The target is a bacterial DUF4440 domain-containing protein.

Target sequence: MQQPEAPPRTSPQTRSAMLPEEDFLAAEEALRRAMLSSDVAALDALLSDDLLFVSHTGRVLDKESDLESHRSGALRLTRVDFTDTHFRYLSAGAVVVVHAALSGEFQGTRFEGNFRYTRVWQVVDNAPQVVAAQCTAVG

Starting minibinder sequence: SNLTAREKALQLLMADPAIAQLMGRLADGEGVDEDDAYEDFKRALREKYPDATEDEVREGFYFVLDMFREYIFSAFELAN

Modelled complex:
Amino acid sequence: MQQPEAPPRTSPQTRSAMLPEEDFLAAEEALRRAMLSSDVAALDALLSDDLLFVSHTGRVLDKESDLESHRSGALRLTRVDFTDTHFRYLSAGAVVVVHAALSGEFQGTRFEGNFRYTRVWQVVDNAPQVVAAQCTAVG
Amino acid sequence: SNLTAREKALQLLMADPAIAQLMGRLADGEGVDEDDAYEDFKRALREKYPDATEDEVREGFYFVLDMFREYIFSAFELAN
């Protein structure tokens, strides 16, 4: 009995789950704008309900915690700049790494910081959603 | 710098994850001695802001501690 051949690598029906790099970068820009404007509806659409986020303090947070920070008004960002972007495909999504320069107010007290974010984007219904993310502070 | 005490404290937490973790553990009652945490906070704050007065250290420390105790500090953790 012959070993079955591997399926073709480029079936037309499976390419819809592998979005072009530009779609993930557009999702990153949509996320940046949503953070800057505290657009909870846009954040809700861009974040998976199963989101796991590891903050710069090492704590594991979920989507509702992120949405509540914006919804409550405790956090107001006044600068969100993504630079130095690195991209890698996964079989059904992508990993994006950016430098983020952030400024804002927490309960009326100003802060600023620089962070390195790693985000894992999955594809759901032909649209990117963040399913996992982590950030660390950079000098 | 002309930062307020609270601004200095937040900037310290942005720059020093170990202090942020210490303050979070203190707020959660996880076996952290408050006097020891205060001294660690003071040392780290003055390393970053050598001109921090004792009043600024105290104000910053209790601002951060109250922030973590109110369970709204996830906003500070910059999720996304």

All structures and binding effects described here are computed predictions, not measurements.

## Trial 1: positions 11 and 79

Changing Q to K at position 11 and A to M at position 79 gives a large predicted loss. In the starting binder, Q11 on helix 1 hydrogen-bonds to the backbone of target E112, while A79, in the C-terminal loop, rests against target F53 and D66. Methionine may be too bulky there, but the variant cannot be placed reliably, so either substitution could be responsible.

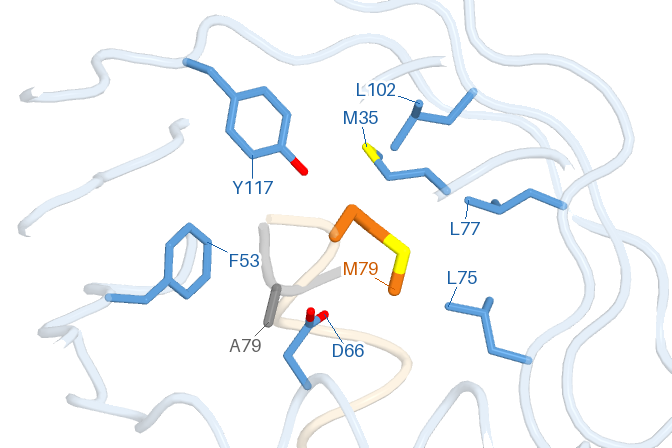
A to M at position 79 near target F53 and D66, with the old side chain gray, the new one orange and target residues blue. Here and below, any dashes link polar atoms that lie close in one sampled model; only those that persist from model to model count as bonds in the text.

## Trial 2: positions 7 and 77

E to P at position 7, with E to D at position 77, is expected to hurt badly. Binder E7 forms a salt bridge with target R110; binder E77 forms another with target R59 and hydrogen-bonds to S55 and T57. The variant has no dependable pose. Proline plausibly disturbs helix 1 as well as removing a charge, and aspartate has less reach than glutamate.

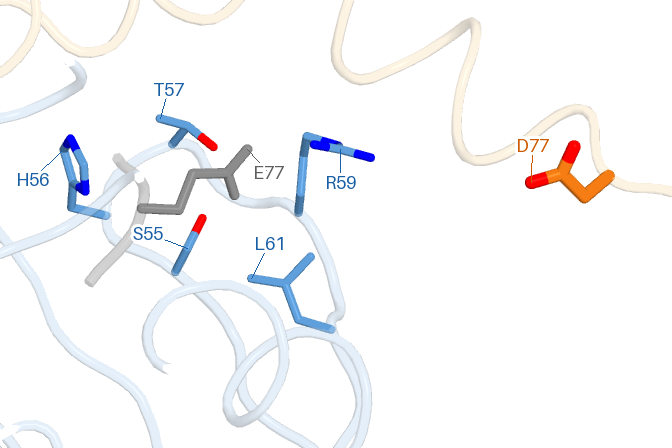
E to D at position 77, overlaid on the earlier pose, beside target S55, T57 and R59.

## Trial 3: positions 73 and 77

F to Y at position 73 and E to N at position 77 leave predicted binding about the same. Binder F73 only grazes target R59, and the tyrosine finds no lasting partner. Binder N77 keeps the contact with target L61 but gives up the salt bridge and hydrogen bonds, suggesting that those polar interactions contribute little overall.

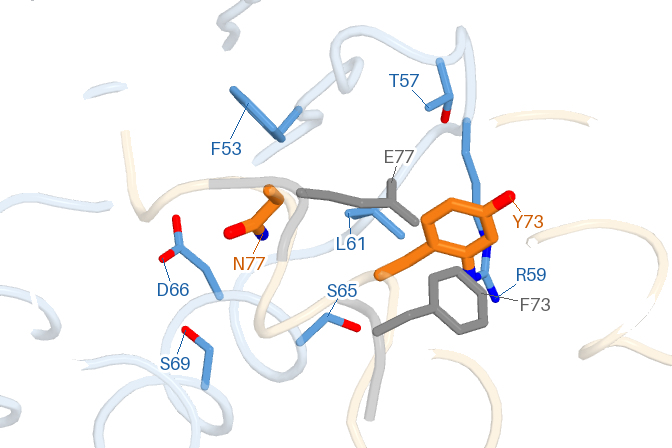
E to N at position 77 and F to Y at position 73, with target T57, R59 and L61.

## Trial 4: positions 7 and 78

With E to F at position 7 and L to N at position 78, the design is expected to be a weaker binder. Binder L78 sits among target L75, L102, F111 and F115, a greasy setting for an amide. Phenylalanine, meanwhile, cannot form the salt bridge to target R110. Both are plausible costs, though the new placement is uncertain.

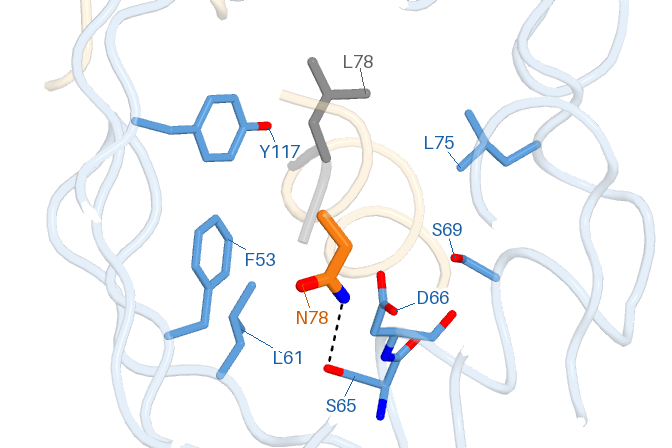
L to N at position 78, with target F53, L75 and Y117.

## Trial 5: positions 18, 74, 77 and 78

This trial combines A to E at position 18, S to N at position 74, E to L at position 77 and L to F at position 78, and is computed to be roughly neutral. Binder F78 leaves the hydrophobic cluster, but binder L77 now meets target H56 and F115, and binder N74 hydrogen-bonds to target R59. These shifts may cancel out. Position 18, on helix 2, stays off the interface.

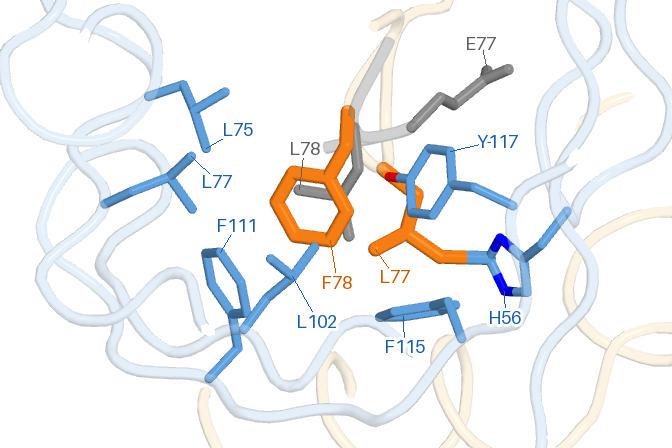
L to F at position 78 and E to L at position 77, with target H56, F111 and F115.

## Trial 6: positions 11 and 17

Q to W at position 11, together with P to T at position 17, is predicted to diminish binding. Binder P17, on helix 2, only skims target H56, while the tryptophan replaces the glutamine that bonds to target E112. Losing that bond may matter, but there is no trustworthy pose to check.

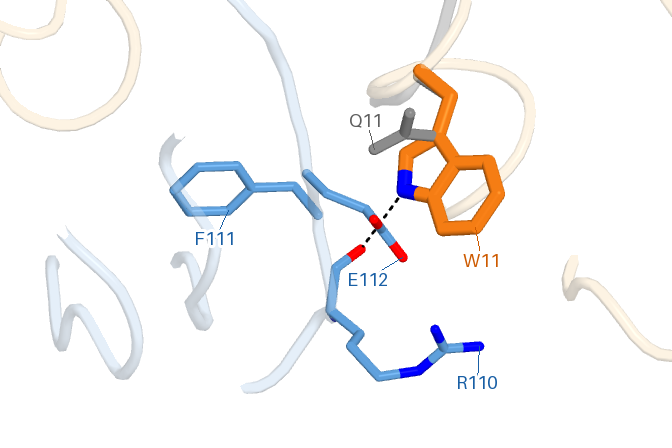
Q to W at position 11, beside target R110, F111 and E112.

## Trial 7: positions 11 and 74

A large predicted loss accompanies Q to V at position 11 and S to K at position 74. Valine cannot make the side-chain hydrogen bond to target E112 and favors helices less. Lysine puts a long, charged group where a small serine touches target L61. The complex is too uncertain to separate these effects.

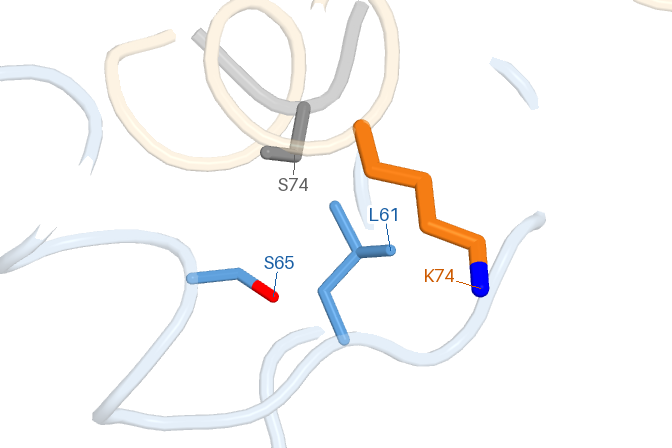
S to K at position 74, near target L61 and S65.

## Trial 8: positions 6, 72, 74 and 77

R to K at position 6, I to P at position 72, S to T at position 74 and E to N at position 77 bring a predicted gain, and all four carry forward. Binder I72 lies against target F106 and Q107, whereas the proline makes a backbone hydrogen bond to target R59. Binder Y71 takes over the vacated surface and hydrogen-bonds to target Q107.

Binder K6 still touches target T109, binder N77 keeps only target L61, and binder T74 just brushes target S69. Proline may be organizing the loop, though its effect is not isolated.

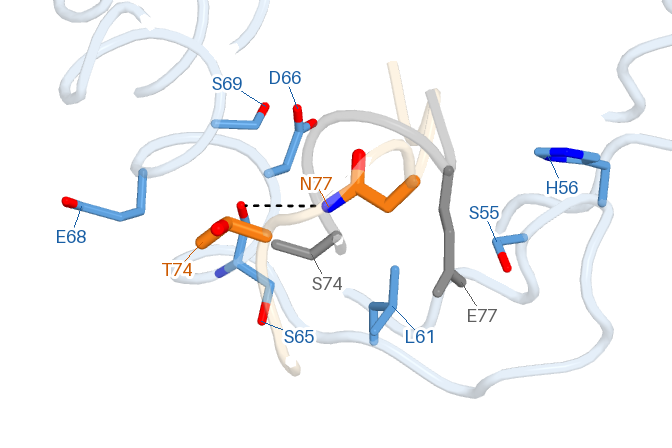
E to N at position 77 and S to T at position 74, with target S55, L61 and S69.

## Trial 9: positions 77 and 79

Against the best design so far, N to F at position 77 and A to S at position 79 make little predicted difference. Binder residue 77 moves from target L61 to F111, and residue 79 trades target F53 and D66 for a hydrogen bond to H70. Binder A75 also loses target F106, so the loop seems to exchange contacts without net benefit.

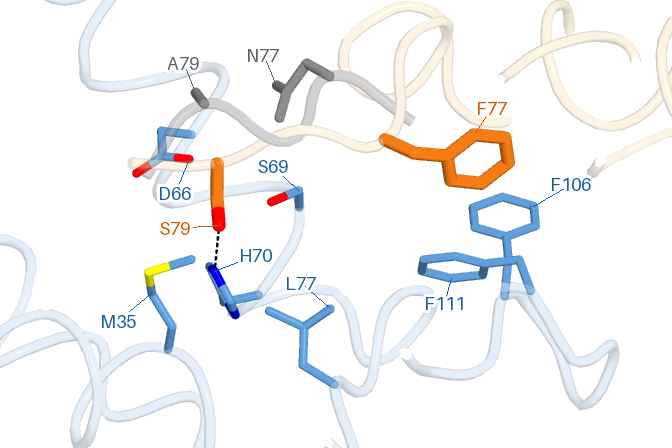
N to F at position 77 and A to S at position 79, with target H70, F106 and F111.

## Trial 10: positions 72 and 78

P to I at position 72, paired with L to N at position 78, is computed to be strongly unfavorable. The binder shifts, and neither new residue holds a contact. Position 72 loses its bond to target R59, position 78 loses target L102, F115 and Y117, and binder Y71 releases target Q107. As in trial 4, asparagine appears poorly suited to the hydrophobic patch.

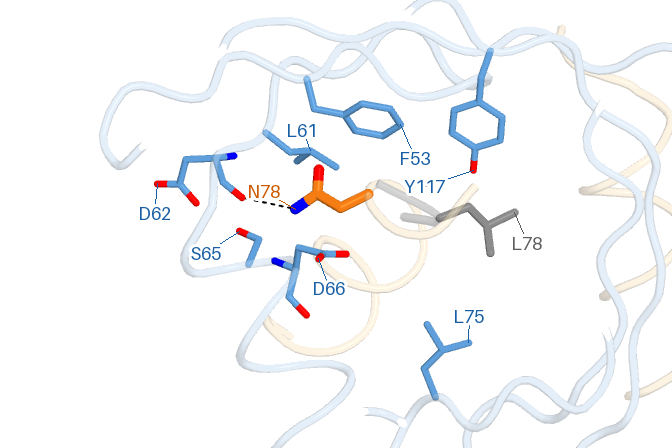
L to N at position 78, with target F53, D66 and Y117.

## Trial 11: positions 48, 74, 77 and 80

After K to R at position 48, T to S at position 74, N to S at position 77 and N to D at position 80, modelled binding is essentially unchanged. Binder N80 hydrogen-bonds to target D66; aspartate instead puts like charges together, perhaps offset by its new bond to target H70. Binder S77 adds target F53, while binder S74 makes only glancing contact and position 48, on helix 3, has no steady partner.

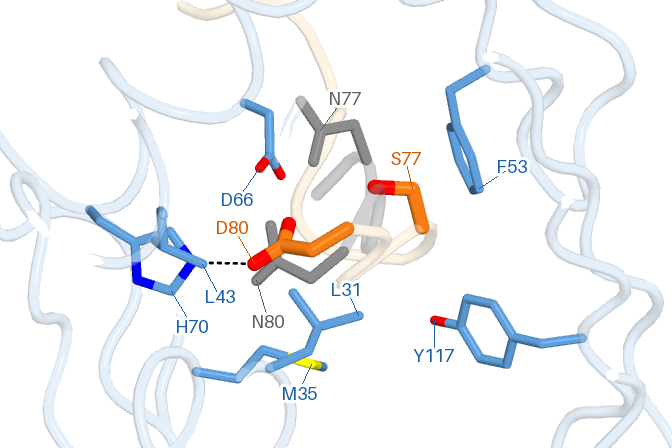
N to D at position 80 and N to S at position 77, with target F53, D66 and H70.

## Trial 12: positions 13 and 73

L to M at position 13 and F to D at position 73 are expected to help, and both are kept. On helix 1, binder L13 hardly reaches target H56, whereas M13 makes a backbone hydrogen bond to it. In the loop, a ring resting on polar target S65 gives way to an aspartate that scarcely touches and may be more comfortable in water. Either could account for the gain.

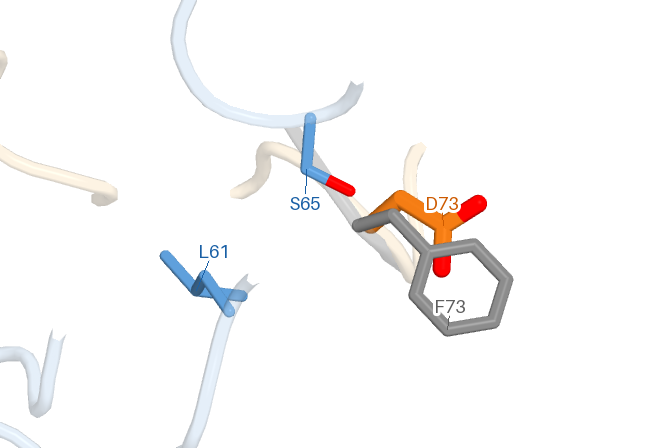
F to D at position 73, beside target L61 and S65.

## Trial 13: positions 10 and 78

L to A at position 10 and L to V at position 78 are predicted to boost binding, giving a new best design so far. Binder A10 largely surrenders the leucine's packing on target F106, T109 and F111. Binder V78 retains target L102, F111 and F115 but drops H56 and C135.

Elsewhere, binder Y71 and A75 regain target F106, and binder N80 gains a hydrogen bond to target R119. The smaller side chains may let the loop settle more closely.

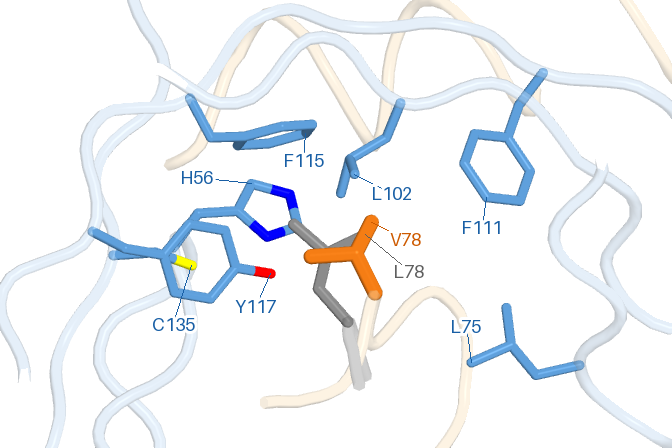
L to V at position 78, among target L102, F111 and F115.

## Trial 14: positions 13, 72, 78 and 80

With M to Y at position 13, P to Y at position 72, V to L at position 78 and N to V at position 80, the design is expected to be a much weaker binder. Binder Y13 and V80 add packing, but binder Y72 loses the bond to target R59, and its neighbor Y71 loses the one to target Q107. Binder L78 meets target H56 and F115 while missing L102 and F111. Disruption around position 72 echoes trial 10, although any of the four substitutions could contribute.

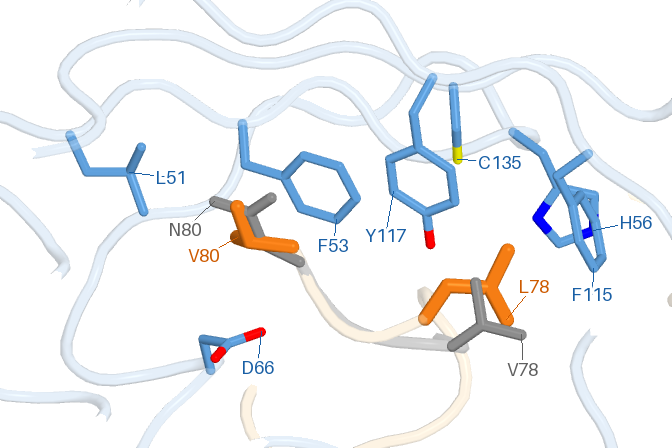
N to V at position 80 and V to L at position 78, with target F53, H56, D66 and F115.

## Trial 15: positions 7 and 76

E to Q at position 7 and F to L at position 76 produce a predicted loss. Glutamine is similar in size but neutral, and the salt bridge to target R110 disappears along with most of the packing. Binder L76 still contacts target F106, though without an aromatic ring it may fit less well.

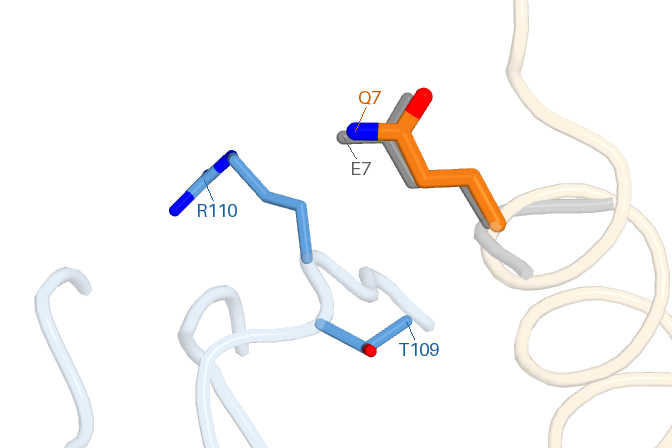
E to Q at position 7, beside target T109 and R110.

## Trial 16: positions 6 and 76

K to L at position 6 and F to A at position 76 are computed to be highly unfavorable. Position 6 remains at the fringe of target T109. Binder residue 76 leaves target F106 for S55 and R59, and the hydrogen bonds from binder Y71 and P72 are lost. This suggests that the phenylalanine helps hold the loop in register.

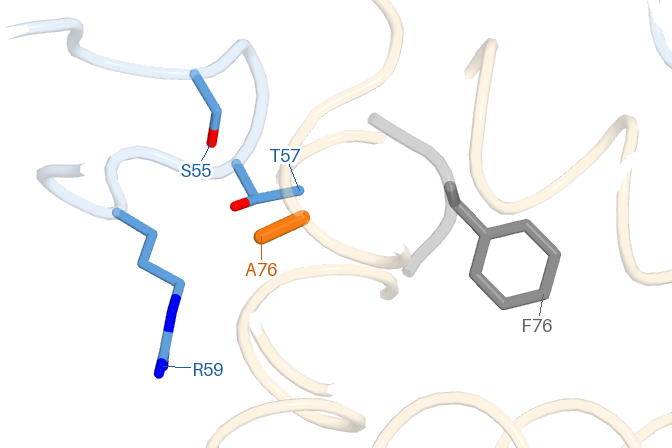
F to A at position 76, with the old binder overlaid on the new pose, near target S55, T57 and R59.

## What the predictions favor

The overall best design comes from trial 13 and is expected to be a much stronger binder than the start. It carries K6, A10, M13, P72, D73, T74, N77 and V78.

Final sequence: SNLTAKEKAAQLMMADPAIAQLMGRLADGEGVDEDDAYEDFKRALREKYPDATEDEVREGFYFVLDMFREYPDTAFNVAN

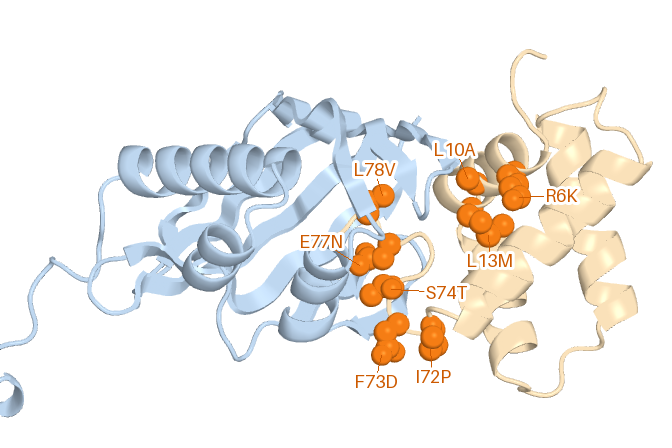
The final complex, with the target pale blue, the binder pale orange and side chains that differ from the start as orange spheres.

The predictions favor a binder loop that covers the target's hydrophobic surface. That means a compact aliphatic residue at position 78 against target L102, F111 and F115, and phenylalanine at 76 against target F106. Proline at 72 goes with a backbone bond to target R59 and with binder Y71 bonding to target Q107. Asparagine at 80 bonds to target D66 and R119.

On helix 1, they favor glutamate at 7 for target R110 and glutamine at 11 for the backbone of target E112. Binder M14, A20, Q21, F63 and M67 also line the interface but are never varied. Position 77 tolerates several kinds of side chain, and bulk seems unnecessary at 10 and 73.

The changes to avoid are asparagine at 78, a smaller residue at 76, and replacement of binder E7, Q11 or P72. Because every trial changes several residues, these preferences are inferences from recurring patterns.